The target is the flagellar secretion chaperone FliS from Ligilactobacillus.

Target sequence: MVYGYGPKAGKADYLKTQVLSASPAKLTSMLFDGAIKSIKLAQIAIEQHEIEKAHNNIMNAENIIYELANSVDTKVEGELPGQLLSLYDFMNSQLQEANIKKDKQKLDRVLDMLTTLSNSWKKIAE

Starting nanobody, numbered sequentially along the chain: AVQLQASGGGFVQPGGSLRLSCAASGFTFSSYGMGWFRQAPGKEREFVSYIAPLFGVTYYEDSVKGRFTISRDNSKNTVYLQMNSLRAEDTATYYCAADRSAGPSENEGDYDYWGQGTQVTVSS

The two are predicted to dock like this:
Amino acid sequence: MVYGYGPKAGKADYLKTQVLSASPAKLTSMLFDGAIKSIKLAQIAIEQHEIEKAHNNIMNAENIIYELANSVDTKVEGELPGQLLSLYDFMNSQLQEANIKKDKQKLDRVLDMLTTLSNSWKKIAE
Amino acid sequence: AVQLQASGGGFVQPGGSLRLSCAASGFTFSSYGMGWFRQAPGKEREFVSYIAPLFGVTYYEDSVKGRFTISRDNSKNTVYLQMNSLRAEDTATYYCAADRSAGPSENEGDYDYWGQGTQVTVSS
Repeated sequence: MVYGYGPKAGKADYLKTQVLSASPAKLTSMLFDGAIKSIKLAQIAIEQHEIEKAHNNIMNAENIIYELANSVDTKVEGELPGQLLSLYDFMNSQLQEANIKKDKQKLDRVLDMLTTLSNSWKKIAE
Repeated sequence: AVQLQASGGGFVQPGGSLRLSCAASGFTFSSYGMGWFRQAPGKEREFVSYIAPLFGVTYYEDSVKGRFTISRDNSKNTVYLQMNSLRAEDTATYYCAADRSAGPSENEGDYDYWGQGTQVTVSS
């Protein structure tokens, strides 16, 4: 039994859920939410000039995105695994640069991207 | 042969809106990331917006975020740029581009295919 298959999910949605995570859907949703929370906390810390707190929260978001990338099912044929890994790689690159520069705008960009992925995941993972 | 045909440019007053379209042929559109760039006279081409093939994840240059919206319609092989609250500094030739890597990129050198552009002029 594969997750995401059923009357509400089409074949394309099933393939997307397969490539997004080989892990349980609840864990993936918690990882998206955790990364989003850490980025928001880092933005607050930057505003308050709490540099170590900002660093720790950005690093935590990077670690969570690494876990998301690690859970991609690379056995799914086609371009979906590579497309998803490219998005995660880009997000981590942006977080690394944002951490060096303490750049809230780059954090906002990653936050928007994660929110889109989290919402898309929730719609197709039921 | 690969073609990217950008259209929808024109003359508009500040505060106005335009919708750009870029029709694609000659490649598997749904597998490519699509970007918009712009070039004002005497300036280098600069990144405007990107939309990924997967889940329609979007990314915007800071000065256009909140005013411009990129979208795509894979059934029509077309990417769009809805431009609202236009300003004089948005005056440029707008180019669409296609990126096979499917990752967001602000670097024009990462894009495989380019359209010829459409002129947007924002003036009183």

The structures and every effect on binding described here come from computation, not from experiment.

The first trial changes the nanobody's Pro53 to Leu, Phe55 to Met and Glu106 to Asp. The result is a large predicted loss. Originally, Pro53 rests on target Gln83, Phe55 nestles among target Lys16, Leu20, Leu117, Ser120 and Ile124, and Glu106 forms a salt bridge with target Arg109. The variant has no reliable placement, so the cause is unclear, and the starting sequence remains the working design.

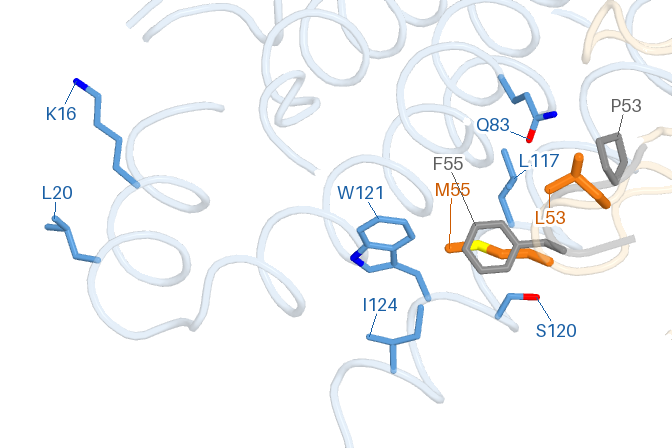
Phe55 to Met and Pro53 to Leu near target Leu20, Gln83 and Leu117, with old side chains gray, new ones orange and target residues blue. In every panel, a dashed line is a polar contact in that particular model; the text goes by what most predictions agree on, which may be fewer bonds.

Next come Leu54 to Ser in the binder's CDR2 loop and Gly103 to Ser in CDR3. Predicted affinity increases, and both mutations are kept. Position 54 trades packing against target Gln83, Leu84 and Leu87 for a hydrogen bond to Gln83. Ser103 lies against target Ser86 and Phe90, where glycine only grazed Ser86. Either mutation could be responsible.

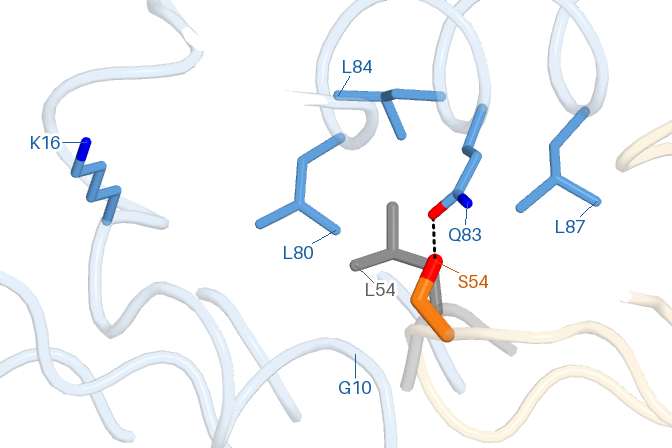
Leu54 to Ser, beside target Gln83, Leu84 and Leu87.

Changing Gly56 to Glu, Val57 to Ile and Ser103 back to Gly gives a predicted loss. Glu56 hardly engages the target, while Ile57 keeps valine's contacts and adds target Thr116. Gly103 gives up the packing on target Ser86 and Phe90, a plausible cost, though binder Lys65 also loses a salt bridge to target Asp108.

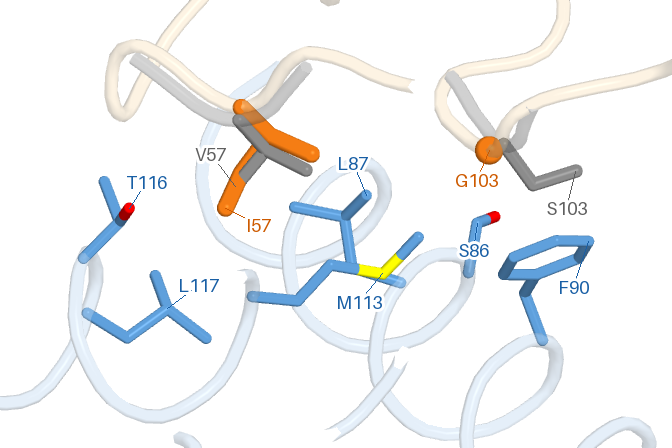
Val57 to Ile and Ser103 to Gly, with target Ser86, Phe90, Met113 and Thr116.

The fourth trial makes one mutation in CDR3, Ala102 to Gly, and predicted affinity decreases sharply. Alanine sits against target Gln83, whereas the variant finds no dependable binding position. Removing the methyl group may both cost that contact and loosen the loop. The working design stays as it is.

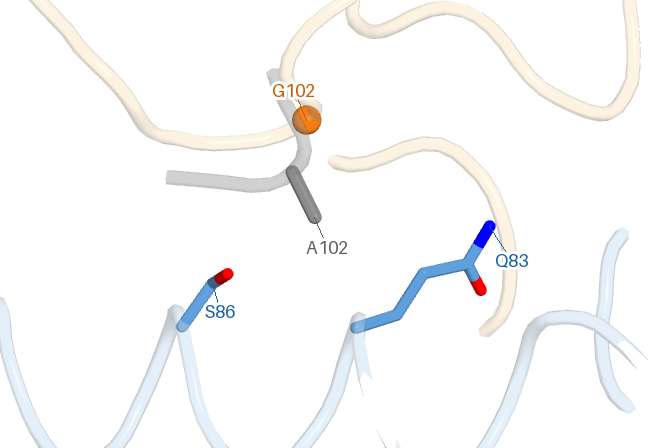
Ala102 to Gly, overlaid on the earlier pose near target Gln83 and Ser86.

Ala102 to Gly is then combined with Arg100 to Lys and Ser101 to Arg. This brings a predicted gain, and all three enter the working design. Arg100 had no stable partner, but Lys100 forms a salt bridge with target Glu79 and a backbone hydrogen bond to target Gln83. Arg101 and Gly102 only skim the surface. Elsewhere, binder Ser31 swaps a hydrogen bond to Glu79 for a backbone one to Gln83, while binder Ser54 loses its hydrogen bond and Glu106 its salt bridge. The effect of glycine evidently depends on its neighbours; perhaps its flexibility helps the lysine reach the acid.

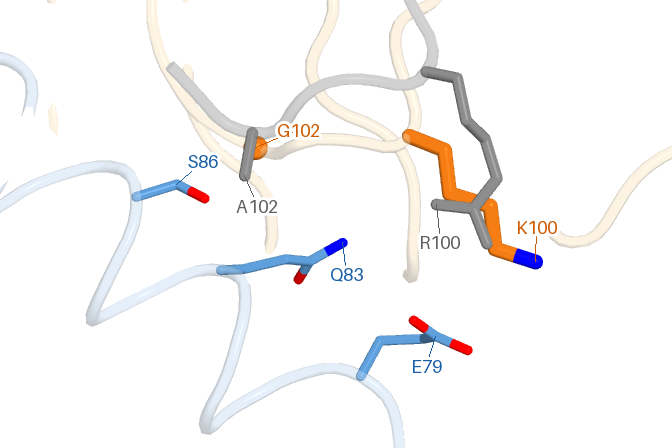
Ala102 to Gly and Arg100 to Lys, with target Glu79, Gln83 and Ser86.

Pairing Ser54 to Tyr with Pro104 to Ala produces a large predicted loss. Ser54 was only brushing target Leu80, while Pro104 pressed against target Phe90 and Met113. No trustworthy complex emerges for the variant. Tyrosine could be too bulky, or the loop could need proline's packing and rigidity.

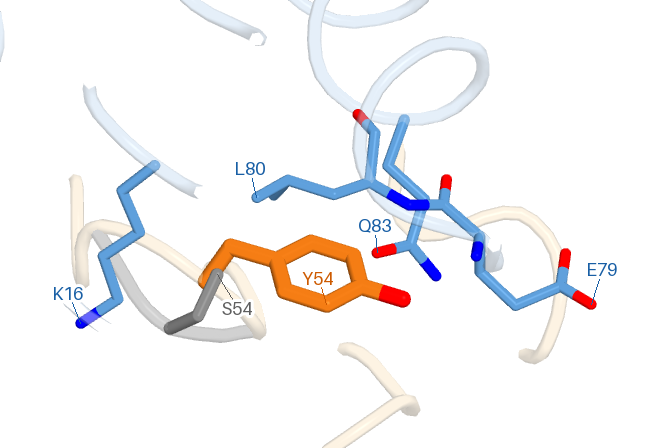
Ser54 to Tyr, overlaid on the earlier pose near target Glu79, Leu80 and Gln83.

The seventh trial changes Ser54 to Leu, the starting residue. Predicted affinity increases, and leucine is carried forward. It settles against target Leu84 and Leu87, a hydrophobic patch that probably suits it better than a small polar side chain. This suggests that Ser103 drove the second trial's predicted gain, although CDR3 has changed since then.

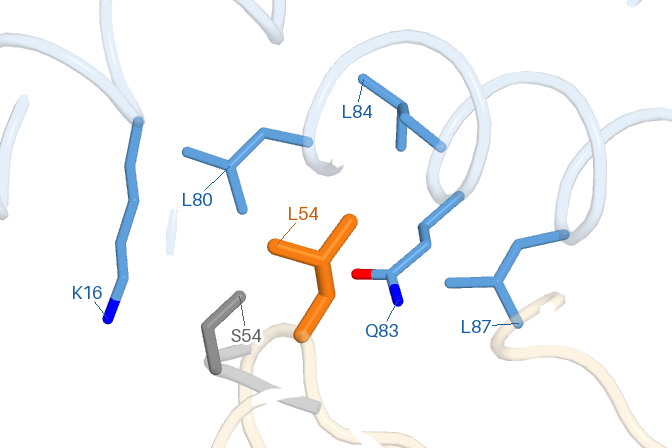
Ser54 to Leu, beside target Leu80, Leu84 and Leu87.

With Gly102 to Ala, Ser103 to Phe and Pro104 to Met, predicted affinity decreases steeply. In the working design, Ser103 hydrogen bonds to target Ser86 and lies against Leu87, next to the contact that Pro104 makes with target Phe90 and Met113. The variant cannot be placed with confidence. Larger side chains may crowd this stretch, but none can be singled out.

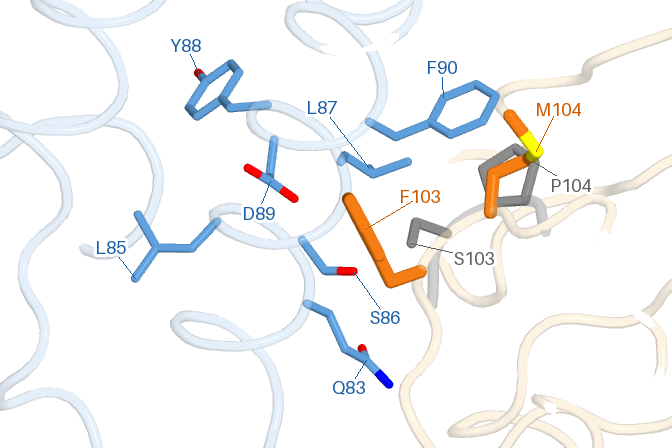
Ser103 to Phe and Pro104 to Met, overlaid on the earlier pose near target Ser86, Leu87 and Phe90.

Ala52 to Ile and Gly102 to Val come next, and the predicted loss is large. Position 52 stays at the fringe of target Leu87. Val102 gains packing against target Gln83, but binder Lys100 loses its salt bridge to target Glu79, and binder Leu54 slips off Leu87. A branched residue at 102 may distort the loop, though the isoleucine could contribute too.

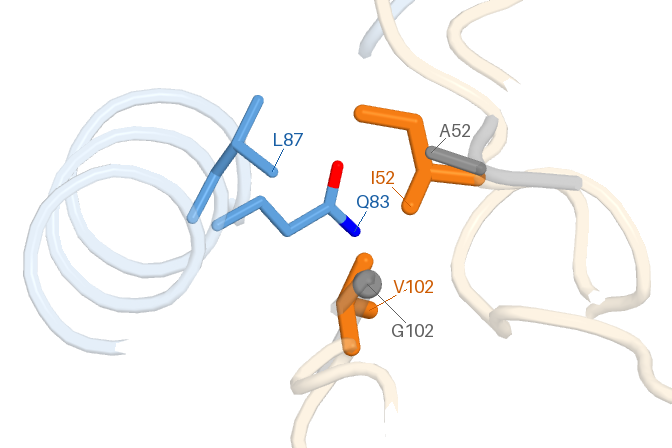
Gly102 to Val and Ala52 to Ile, with target Gln83 and Leu87.

Arg101 to Lys, tried alone, leaves predicted affinity essentially unchanged. Arginine makes glancing contact with target Gly82, Gln83 and Ser86, and lysine lies more closely against Ser86. Either long, positive side chain seems acceptable here, and the working design keeps arginine.

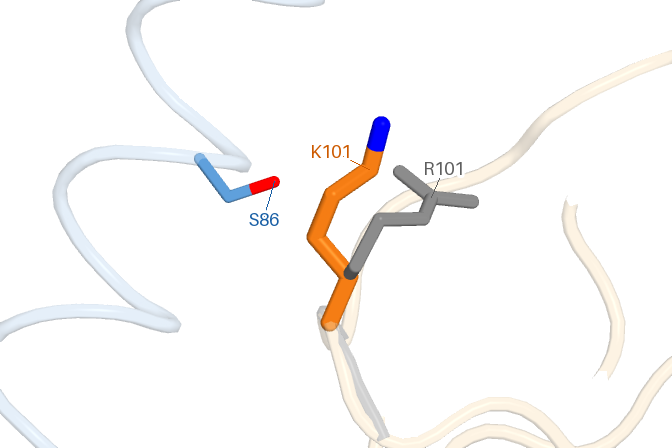
Arg101 to Lys, beside target Ser86.

The eleventh trial changes Pro104 to Phe, for a large predicted loss. Proline's fit against target Phe90 and Met113 gives way to a complex with no reliable arrangement. Hydrophobic character alone is apparently not enough: the site probably needs proline's compact ring, its hold on the backbone, or both.

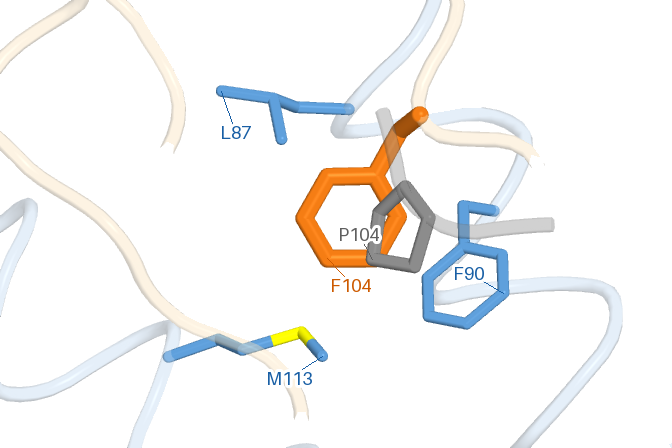
Pro104 to Phe, with target Leu87, Phe90 and Met113.

When Ala52 to Ile is joined by Leu54 to Gln and Ser103 to Asn, predicted affinity decreases greatly. Ile52 again adds little contact. Gln54 lies against target Leu80 instead of Leu84 and Leu87, and Asn103 still meets target Ser86 but lacks serine's hydrogen bond. Binder Phe55, Lys100 and Pro104 also lose some packing, so the cost may be spread across both loops.

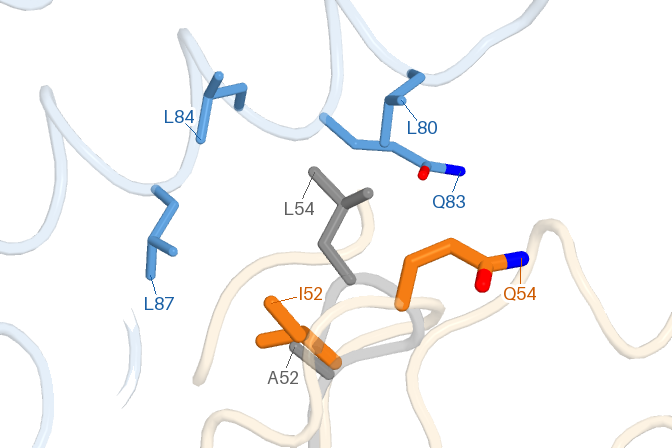
Leu54 to Gln and Ala52 to Ile, with target Leu80, Leu84 and Leu87.

The next trial combines Phe55 to Tyr, Lys100 to Asn and Ser103 to Tyr. A large predicted loss follows, and the nanobody shifts on the target. Tyr55 leaves phenylalanine's site for target Tyr66 and Asp89, Asn100 has no salt bridge to target Glu79, and Tyr103 finds no lasting partner. With the whole binder displaced, these contacts say little about any one mutation.

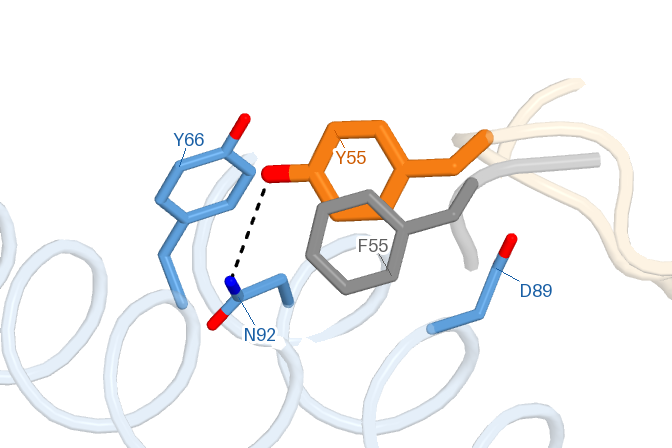
Phe55 to Tyr near target Tyr66, Asp89 and Asn92, with the old binder overlaid on the new pose.

On its own, Gly102 to Ser causes a large predicted loss. Like glycine, serine scarcely meets the target, yet binder Lys100 loses its salt bridge to target Glu79, and binder Ser31 its backbone hydrogen bond to target Gln83. The same salt bridge vanished in the valine variant, suggesting that this version of the loop needs glycine's backbone freedom to position the lysine.

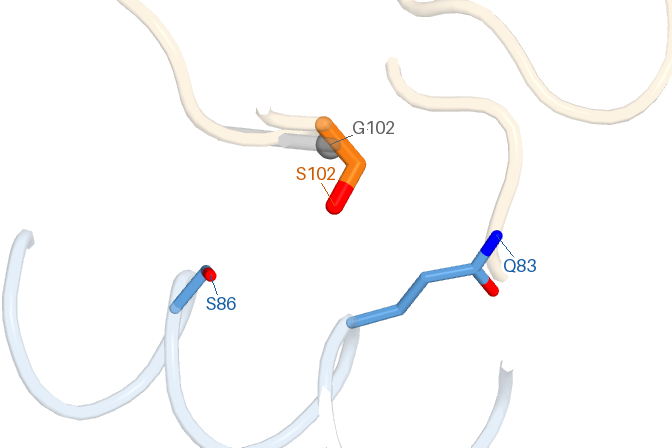
Gly102 to Ser, beside target Gln83 and Ser86.

Changing Leu54 to Met makes no appreciable difference to predicted affinity. Methionine preserves the contacts with target Leu84 and Leu87 and also reaches Leu80. The patch appears to accept either medium-sized hydrophobic residue, and leucine stays in the working design.

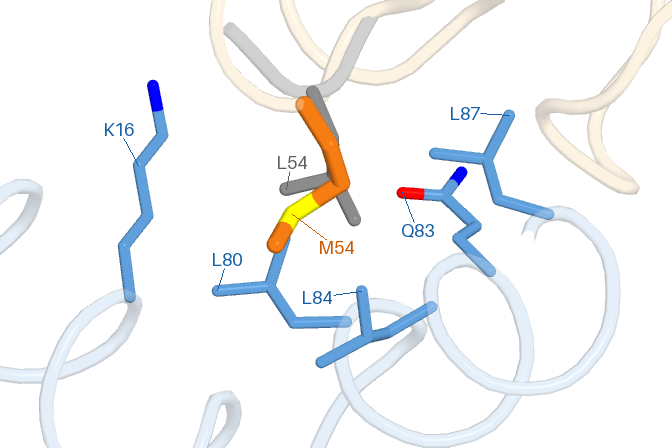
Leu54 to Met, with target Leu80, Leu84 and Leu87.

The sixteenth trial changes Val57 to Asp, and predicted affinity decreases sharply. Valine sits against target Met113, Thr116 and Leu117, while the variant yields no convincing complex. A likely reason is the cost of stripping water from a charged group to place it on a mostly nonpolar surface.

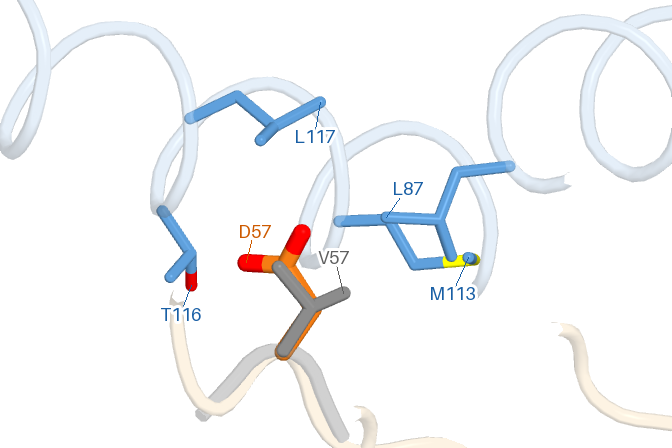
Val57 to Asp, overlaid on the earlier pose near target Met113, Thr116 and Leu117.

The best design overall is the one from the seventh trial, with a confidently modelled interface and a large predicted gain over the start. Its net mutations all lie in CDR3: Arg100 to Lys, Ser101 to Arg, Ala102 to Gly and Gly103 to Ser.

Final sequence: AVQLQASGGGFVQPGGSLRLSCAASGFTFSSYGMGWFRQAPGKEREFVSYIAPLFGVTYYEDSVKGRFTISRDNSKNTVYLQMNSLRAEDTATYYCAADKRGSPSENEGDYDYWGQGTQVTVSS

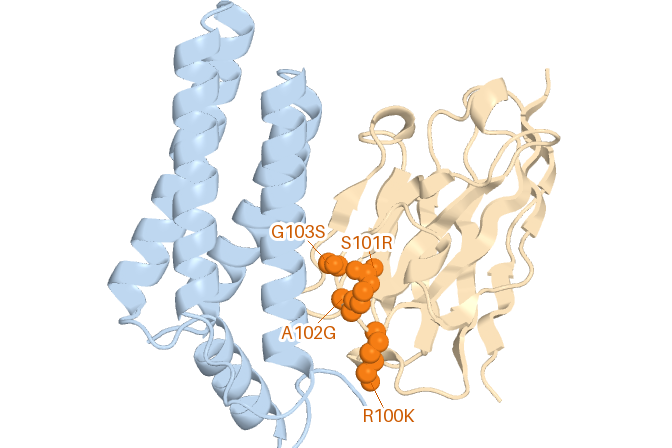
The whole final complex, with the target pale blue, the binder pale orange and the side chains that differ from the start as orange spheres.

Against FliS, the predictions favor a hydrophobic CDR2 laid across the target's helices. That means leucine or methionine at binder position 54 for target Leu84 and Leu87, and a nonpolar residue such as valine at 57 for target Met113 and Leu117. Binder Phe55 fills the site around target Leu20, Leu117 and Ile124, though it was never changed alone. Binder Tyr59, Asp62 and Lys65 were never varied, but extend the modelled interface: the tyrosine meets target Phe90 and Gln94, the aspartate pairs with target Arg109, and the lysine with target Asp108 and Asp112.

In CDR3, the predictions favor lysine at 100 to pair with target Glu79, arginine or lysine at 101, and, alongside those neighbours, glycine at 102. They also favor a small hydrogen-bonding serine at 103 for target Ser86, and proline at 104 against target Phe90 and Met113. They argue against a negative charge at 57, an aromatic ring at 104, and even a small side chain at 102 once Lys100 and Arg101 are in place. Larger residues at 103 and isoleucine at 52 also look risky, although they were only tried together with other mutations.